Researcher: The target is a carboxypeptidase regulatory-like domain-containing protein from Rhizobium: MLAGCGLPLHETVQPQASLTVRSETGTPIQGAQVRLNMRAIPSTAHAVTIVSTDTDGRASFPEVKEWHTRYPLMMHGTVEYRWTWCVSKAGYQDHDERWSVRFSEFKPYAVVTLKEGNSSGCPDTP

The starting design is a 93-residue minibinder: MSIAEWFKEIAAEMAHESKEGREFYKMAASFSDEEIEELARRFAELVKKYAGDENKANNKAYDIFAEVLKERGFSKNLAIDVVDVLEWILERQ

Predicted structure:
């Protein structure tokens, strides 16, 4: 039973982040769907936040913190949060970082270039 | 502890977190230890095959695990958690 000593932790479930979306010619792409996916590992907790790019091709995400009771003396201890980007826009190929690279840090301030083509849209799962 | 033992113990802990955790635990309990060890071996092989491209390795692992889960009548969305849990375990070997 996990009803032992639990600790309230104030965890960042969404980082402060911003993505700039541009075409191959450097033109800002307005109205692109930018998804910031979160997974807590090992856990089934997942979340997605969706923001459309503005006239400068920018989508911004505020920091979100949540209180969670964790049991650090249990086998997996606490959870690790992973965040990934997915960007879609009609007329452009998707930019889908389905999985974060474990040893590469998430880049909260990034620029994505979309190539012209067909969009399948960002998947609901990773 | 073996990979299968870690997997099932983590699943039991997740069952206390949410309804989704209980579904994951039910799925985990339906697999034999040998079956879990095989999933872990297949994942480790993908990680080795696509060294330096974790995104591709994990994506292919997800596709395999989603099919296995679907064949057993479980939601393919649980495959996300299978990949994440196995990766977590393997990194601690």
């Amino acid at each position: 039973m996990l009803a032992g000593c639990g600790l309230p932790l104030h965890e960042t479930v969404q980082p402060q982040a911003s993505l700039t979306v541009r075409s191959e010619t450097g033109t800002p792409i307005q109205g692109a769907q930018v998804r910031l996916n979160m997974r807590a590992i090992p856990s089934t907790a997942h979340a997605v936040t969706i923001v459309s790019t503005d006239t400068d091709g920018r989508a911004s995400f505020p920091e979100v913190k949540e209180w969670h009771t964790r049991y650090p003396l249990m086998m997996h201890g606490t959870v690790e949060y992973r965040w990934t980007w997915c960007v879609s826009k009609a007329g452009y190929q998707d930019h889908d970082e389905r999985w974060s690279v474990r040893f590469s840090e998430f880049k909260p301030y990034a620029v994505v270039t979309l190539k012209e083509g067909n969009s399948s849209g960002c998947p609901d799962t990773p | 502890m073996s990979i299968a033992e870690w997997f099932k113990e983590i699943a039991a802990e997740m069952a206390h977190e949410s309804k989704e955790g209980r579904e994951f635990y039910k799925m985990a309990a339906s697999f034999s230890d040998e079956e879990i060890e095989e999933l872990a071996r297949r994942f480790a092989e993908l990680v080795k095959k696509y060294a330096g491209d974790e995104n591709k390795a994990n994506n292919k692992a997800y596709d395999i695990f989603a099919e296995v889960l679907k064949e057993r009548g479980f939601s393919k969305n649980l495959a996300i958690d299978v990949v994440d849990v196995l990766e977590w375990i393997l990194e601690r070997q």

How does it sit?

Modeller: All structures and outcomes here are computed predictions, untested by experiment. Binder helix 1 lies against the target loops bearing Pro42 to Thr44, Met75 and His76. Helix 4 meets target Arg98 and Trp99, while helix 5 covers target Ile41 and pairs acidic side chains with target Arg39, Arg82 and Arg102.

Researcher: How does the binder edit I10E alter the interaction?

Modeller: It is predicted to be greatly diminished. Binder Ile10 nestles against target Pro42 and His76, and with glutamate the binder cannot be placed reliably. Burying a charge there is probably costly.

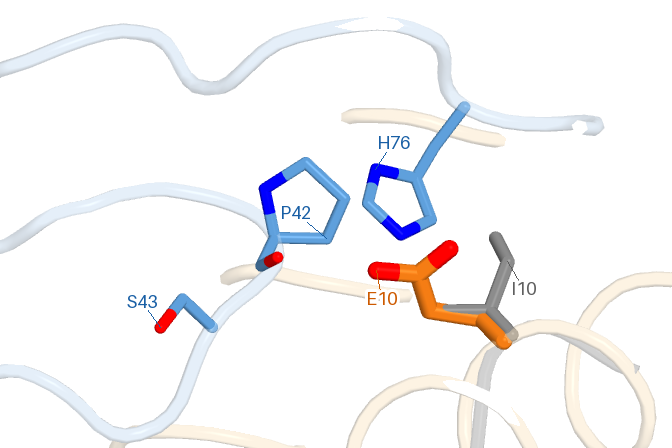
I10E overlaid on the baseline pose, old side chain gray and new orange, with target Pro42, Ser43 and His76 in blue. Only one of the repeated predictions is pictured each time, with dashes for its possible hydrogen bonds; the description keeps to bonds found in a majority of the models.

Researcher: Is the H16M, E17Q mutant a better binder?

Modeller: No, predicted worse. Binder position 16 has no stable contact either way. Glu17 hydrogen-bonds to target Ser43, whereas glutamine only grazes target Arg70, so that lost bond may matter.

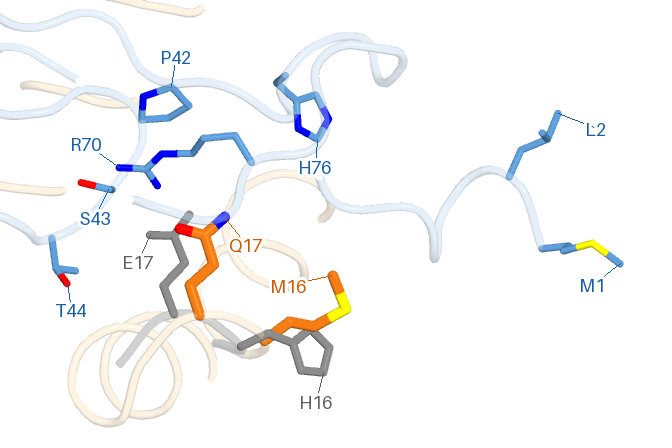
H16M and E17Q, with target Ser43, Thr44 and Arg70.

Researcher: After I10K, does it bind more or less avidly?

Modeller: Far less avidly, by prediction. Isoleucine's fit against target Pro42 and His76 again gives way to an uncertain placement, suggesting that neither charge suits this spot.

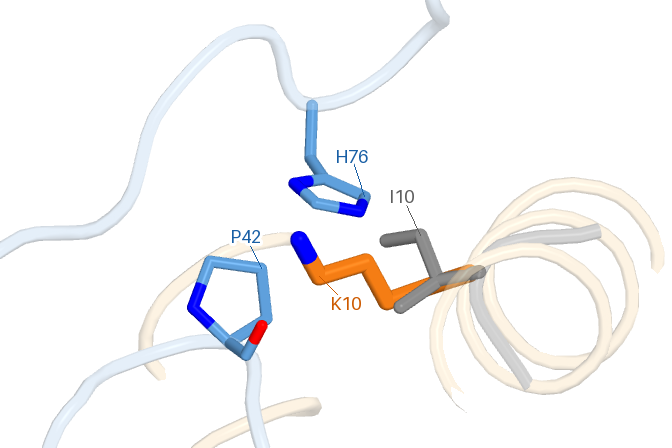
I10K overlaid on the baseline pose, with target Pro42 and His76.

Researcher: What do E9S and D84E do to the interaction?

Modeller: They enhance it in the prediction, and this mutant becomes the baseline. Binder position 9 trades contact with target Met75 for a hydrogen bond to His76. The longer Glu84 keeps the salt bridge to target Arg39 and contact with Ile41, and reaches Trp99. Helix 4 loses hydrogen bonds, and neither edit can be credited alone.

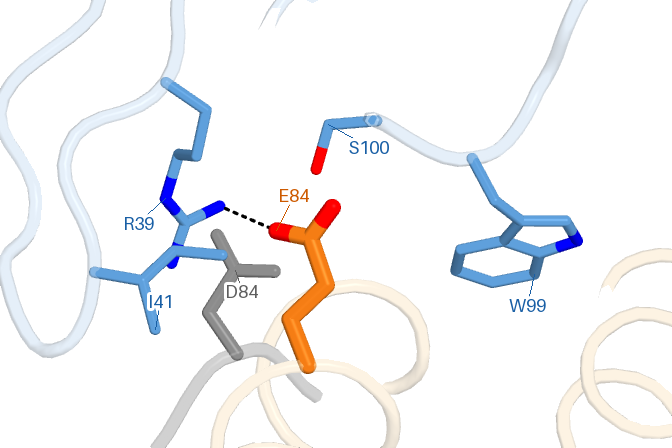
D84E, with target Arg39, Ile41 and Trp99.

Researcher: Does D81I with E84D make a better binder?

Modeller: No, predicted comparable. The baseline's Asp81 forms a salt bridge with target Arg39, while isoleucine makes no lasting contact. Binder Asp84 still pairs with that arginine, which may suffice.

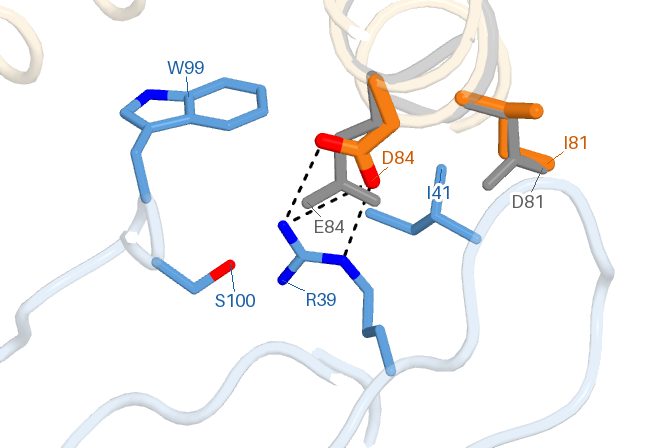
D81I and E84D, with target Arg39, Ile41 and Trp99.

Researcher: Is binding more or less avid after E13Y and S18L?

Modeller: Much less avid, as modelled. Binder Glu13 rested on target His76, and binder Ser18 hydrogen-bonded to target Thr44. The mutant has no dependable pose, perhaps because bulkier side chains crowd these loops.

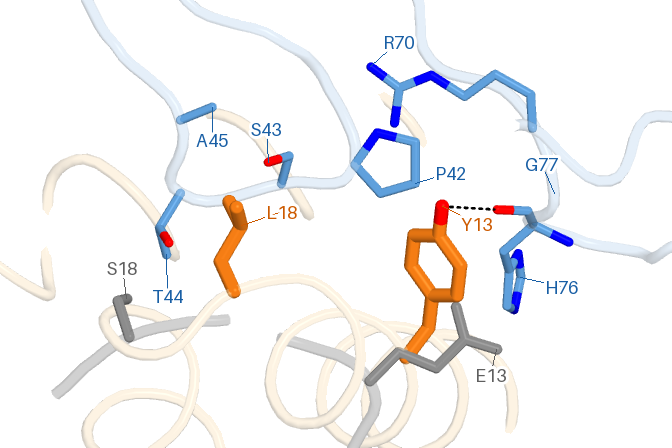
E13Y and S18L, with target Thr44 and His76.

Researcher: How do W6L and E17W affect the interaction?

Modeller: It is predicted to be sharply diminished. Binder Trp6 touched target Met75, and binder Glu17 hydrogen-bonded to target Ser43 and Thr44. No convincing pose remains. Tryptophan probably cannot reproduce those bonds, though either edit could contribute.

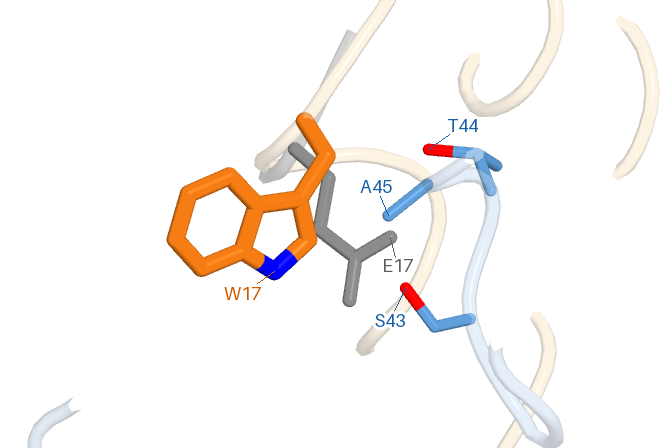
E17W overlaid on the baseline pose, with target Ser43, Thr44 and Ala45.

Researcher: Is I10T the better binder?

Modeller: No, predicted worse. Threonine hydrogen-bonds to target His76 but leaves Pro42, and binder Ser9 loses its own bond to that histidine. A polar contact seems a poor exchange for isoleucine's nonpolar packing.

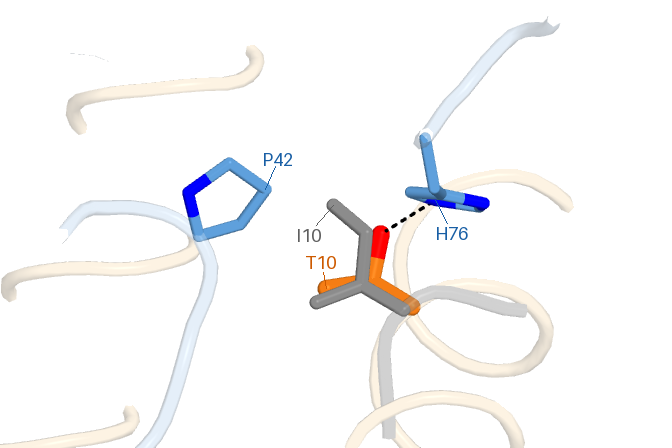
I10T, with target Pro42 and His76.

Researcher: Does D81H bind more or less avidly?

Modeller: More avidly, by prediction, so it joins the baseline. Binder position 81 gives up its salt bridge with target Arg39 and settles against Thr44, while binder Glu84 leaves target Trp99. With Glu84 already pairing with the arginine, the ring's packing may be worth more than another acid.

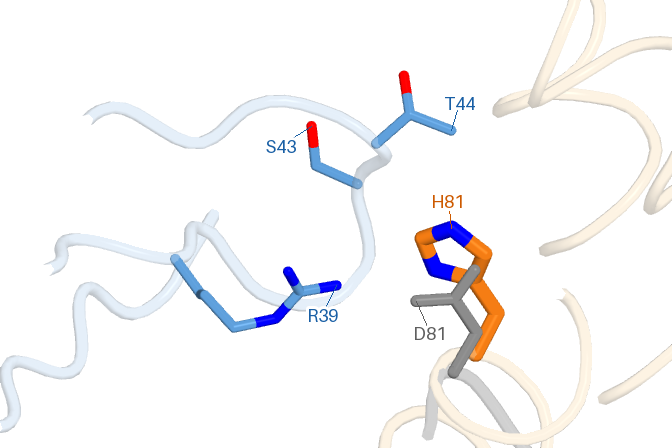
D81H, with target Arg39, Ser43 and Thr44.

Researcher: How do S18T and E84N change the interaction?

Modeller: The computed interaction is greatly diminished. Binder Thr18 preserves the hydrogen bond to target Thr44. Neutral Asn84 still touches target Ile41 but loses the Arg39 salt bridge, a plausible cause that this pair does not isolate.

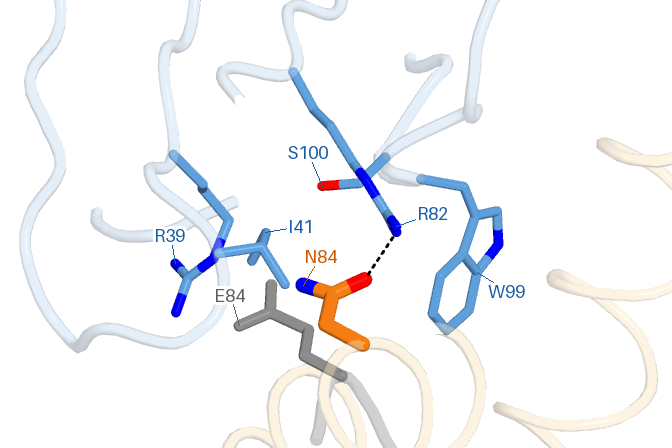
E84N, with target Arg39 and Ile41.

Researcher: And E84K, more avid or less?

Modeller: Far less avid, as modelled. Lysine hydrogen-bonds to the backbone of target Ala40 and Ser43, but replaces the salt bridge with a positive charge beside Arg39. This suggests binder position 84 needs an acid.

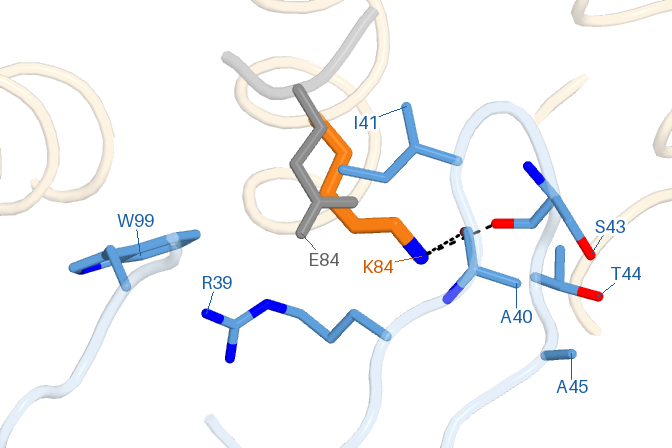
E84K, with target Arg39, Ala40, Ile41 and Ser43.

Researcher: What happens to the interaction with N59K and E84D?

Modeller: It is predicted to be essentially unaltered. Binder position 59 swaps hydrogen bonds to target Arg98 and Trp99 for packing against Trp99. Binder Asp84 retains the bridge to target Arg39, so either acid appears workable.

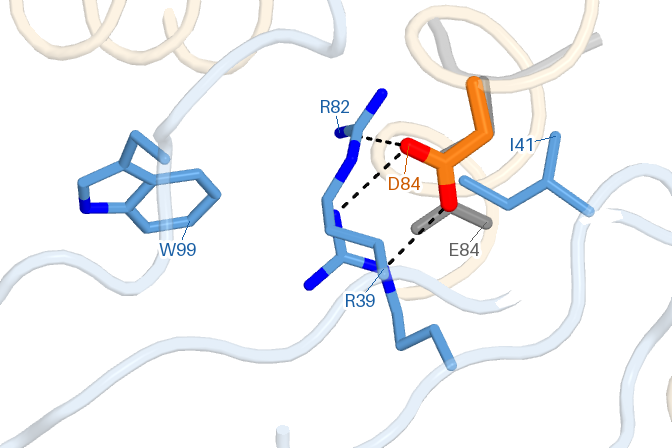
E84D, with target Arg39 and Ile41.

Researcher: Is the E54R, E87D mutant better?

Modeller: No, predicted comparable. Binder Glu54 only skims target Ser100 to Arg102, and arginine finds no regular partner. The shorter Asp87 loses the salt bridge to target Arg82, as does binder Glu91, so those pairings look dispensable.

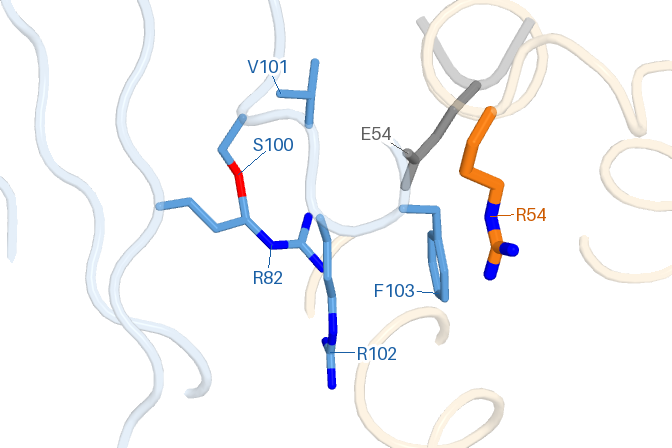
E54R, with target Ser100, Val101 and Arg102.

Researcher: After I10S and M14L, is binding more or less avid?

Modeller: Less avid, by prediction. Binder Ser10 hydrogen-bonds to target His76, and binder Leu14 stays against target Ser43 and Thr44, but both positions lose target Pro42. Uncovering that proline may outweigh a new salt bridge from binder Asp63 to target Arg98.

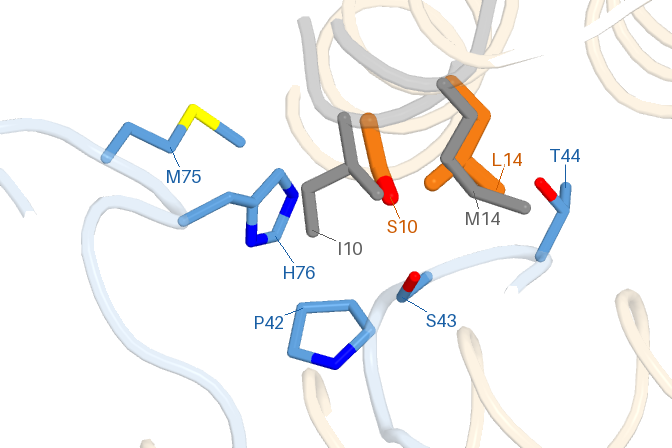
I10S and M14L, with target Pro42, Ser43, Thr44 and His76.

Researcher: How do W6H and M14Y alter the interaction?

Modeller: They leave it about the same in the prediction. Binder His6 maintains contact with target Met75 and His76. Binder Tyr14 keeps target Pro42 and Ser43, leaves Thr44, reaches Val79 and bonds to the His76 backbone. Binder Glu17 loses hydrogen bonds, so gains and losses may cancel.

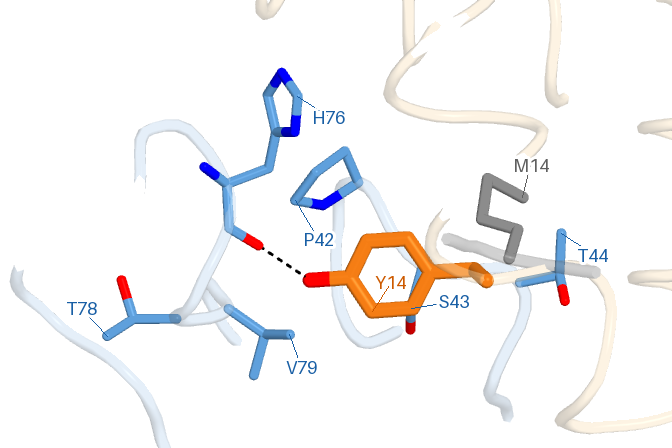
M14Y, with target Pro42, His76 and Val79.

Researcher: Does S9A with E91A bind better?

Modeller: No, predicted comparable. The alanines remove binder Ser9's hydrogen bond to target His76 and binder Glu91's bridges to target Arg82 and Arg102. Relief of repulsion between Glu91 and target Glu80 may compensate.

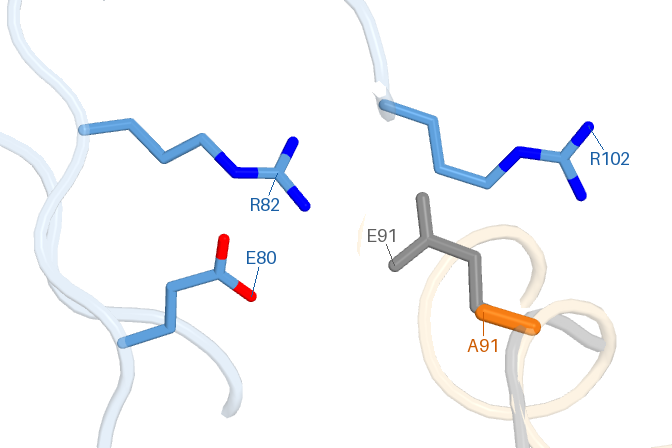
E91A, with target Glu80, Arg82 and Arg102.

Researcher: Do S18H and N55D make binding more or less avid?

Modeller: Much less avid, as computed. Binder His18 still hydrogen-bonds to target Thr44, while position 55 goes from resting on target Trp99 to merely brushing it. A charge beside that ring may be unfavorable, as may histidine's bulk.

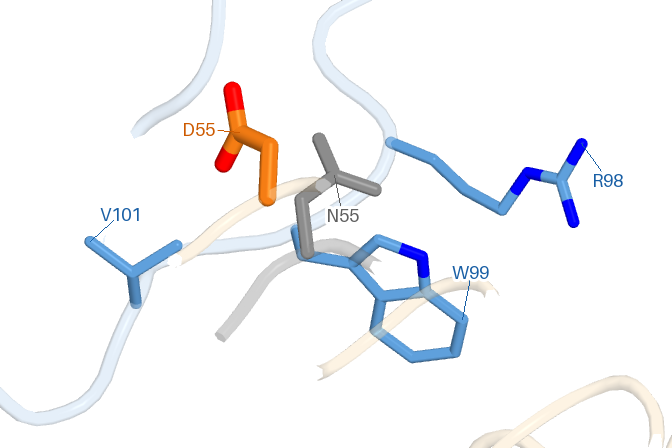
N55D, with target Arg98, Trp99 and Val101.

Researcher: What do N55A and N59K do to the interaction?

Modeller: It is predicted to be enhanced, and both enter the baseline. Binder Ala55 keeps target Trp99 and adds Ser100, while binder Lys59 lies against the tryptophan in place of asparagine's hydrogen bonds. Nonpolar contact seems to suit this loop. N59K changed little alongside E84D, which hints at a role for alanine without isolating it.

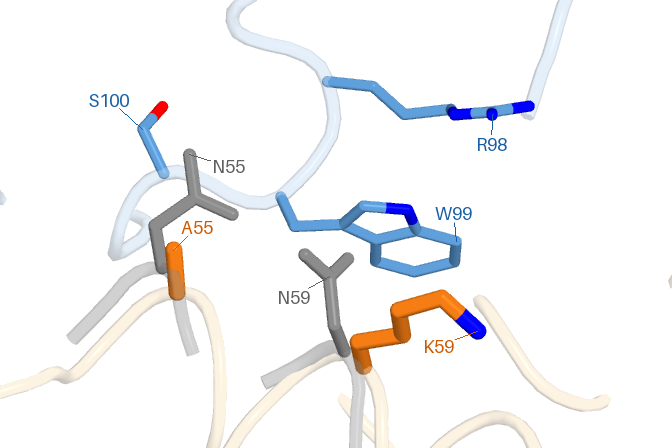
N55A and N59K, with target Arg98, Trp99 and Ser100.

Researcher: Is the W6L, W88Y mutant the better binder?

Modeller: No, predicted comparable. Binder Leu6 loses target His76 and scarcely reaches Met75. Binder Tyr88 covers target Ile41, Pro42 and His76 as tryptophan did, and bonds to the Met75 backbone. Tolerance of W6L here suggests E17W drove their earlier joint loss.

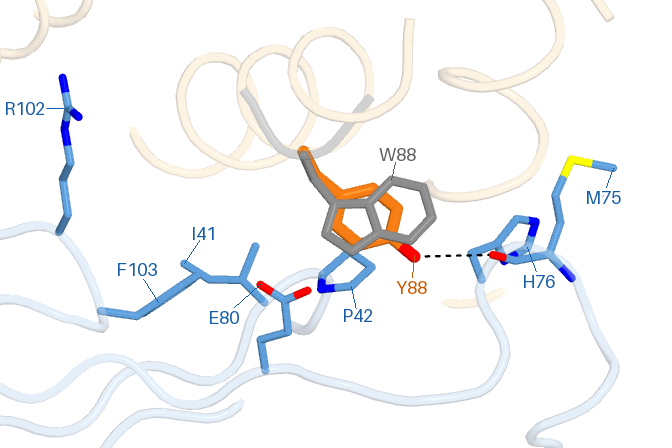
W88Y, with target Ile41, Pro42, Met75 and His76.

Researcher: Which design is best overall?

Modeller: The one carrying E9S, N55A, N59K, D81H and D84E: MSIAEWFKSIAAEMAHESKEGREFYKMAASFSDEEIEELARRFAELVKKYAGDEAKANKKAYDIFAEVLKERGFSKNLAIHVVEVLEWILERQ

It is predicted to bind far better than the start, with a confidently modelled interface.

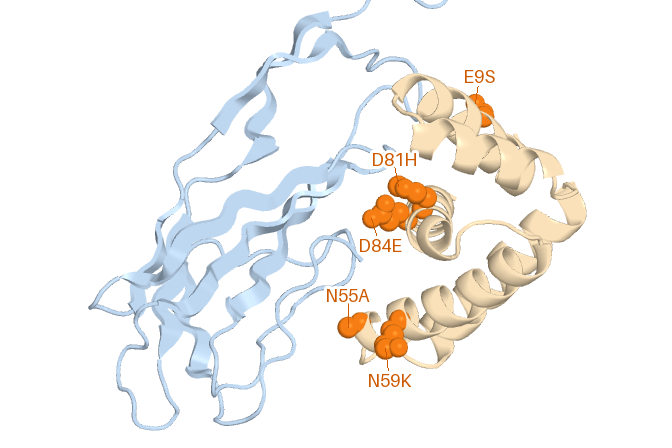
The final complex, target pale blue and binder pale orange, with side chains that differ from the start as orange spheres.

Researcher: What does this target want from a binder?

Modeller: The predictions favor nonpolar isoleucine at binder position 10, against target Pro42 and His76, an acid at 84 for target Arg39, and histidine at 81 against target Thr44. Paired edits suggest keeping binder Glu17 and a small Ser18 for hydrogen bonds to the target's Ser43 and Thr44 loop, binder Ala55 with Lys59 around target Trp99, and an aromatic ring at binder position 88 over target Ile41 and Pro42.

Binder positions 6, 9, 54, 87 and 91 look more forgiving. Avoid charged or small polar residues at 10 and lysine or loss of the acid at 84, and be wary of added bulk at 13, 17 and 18 or an acid at 55.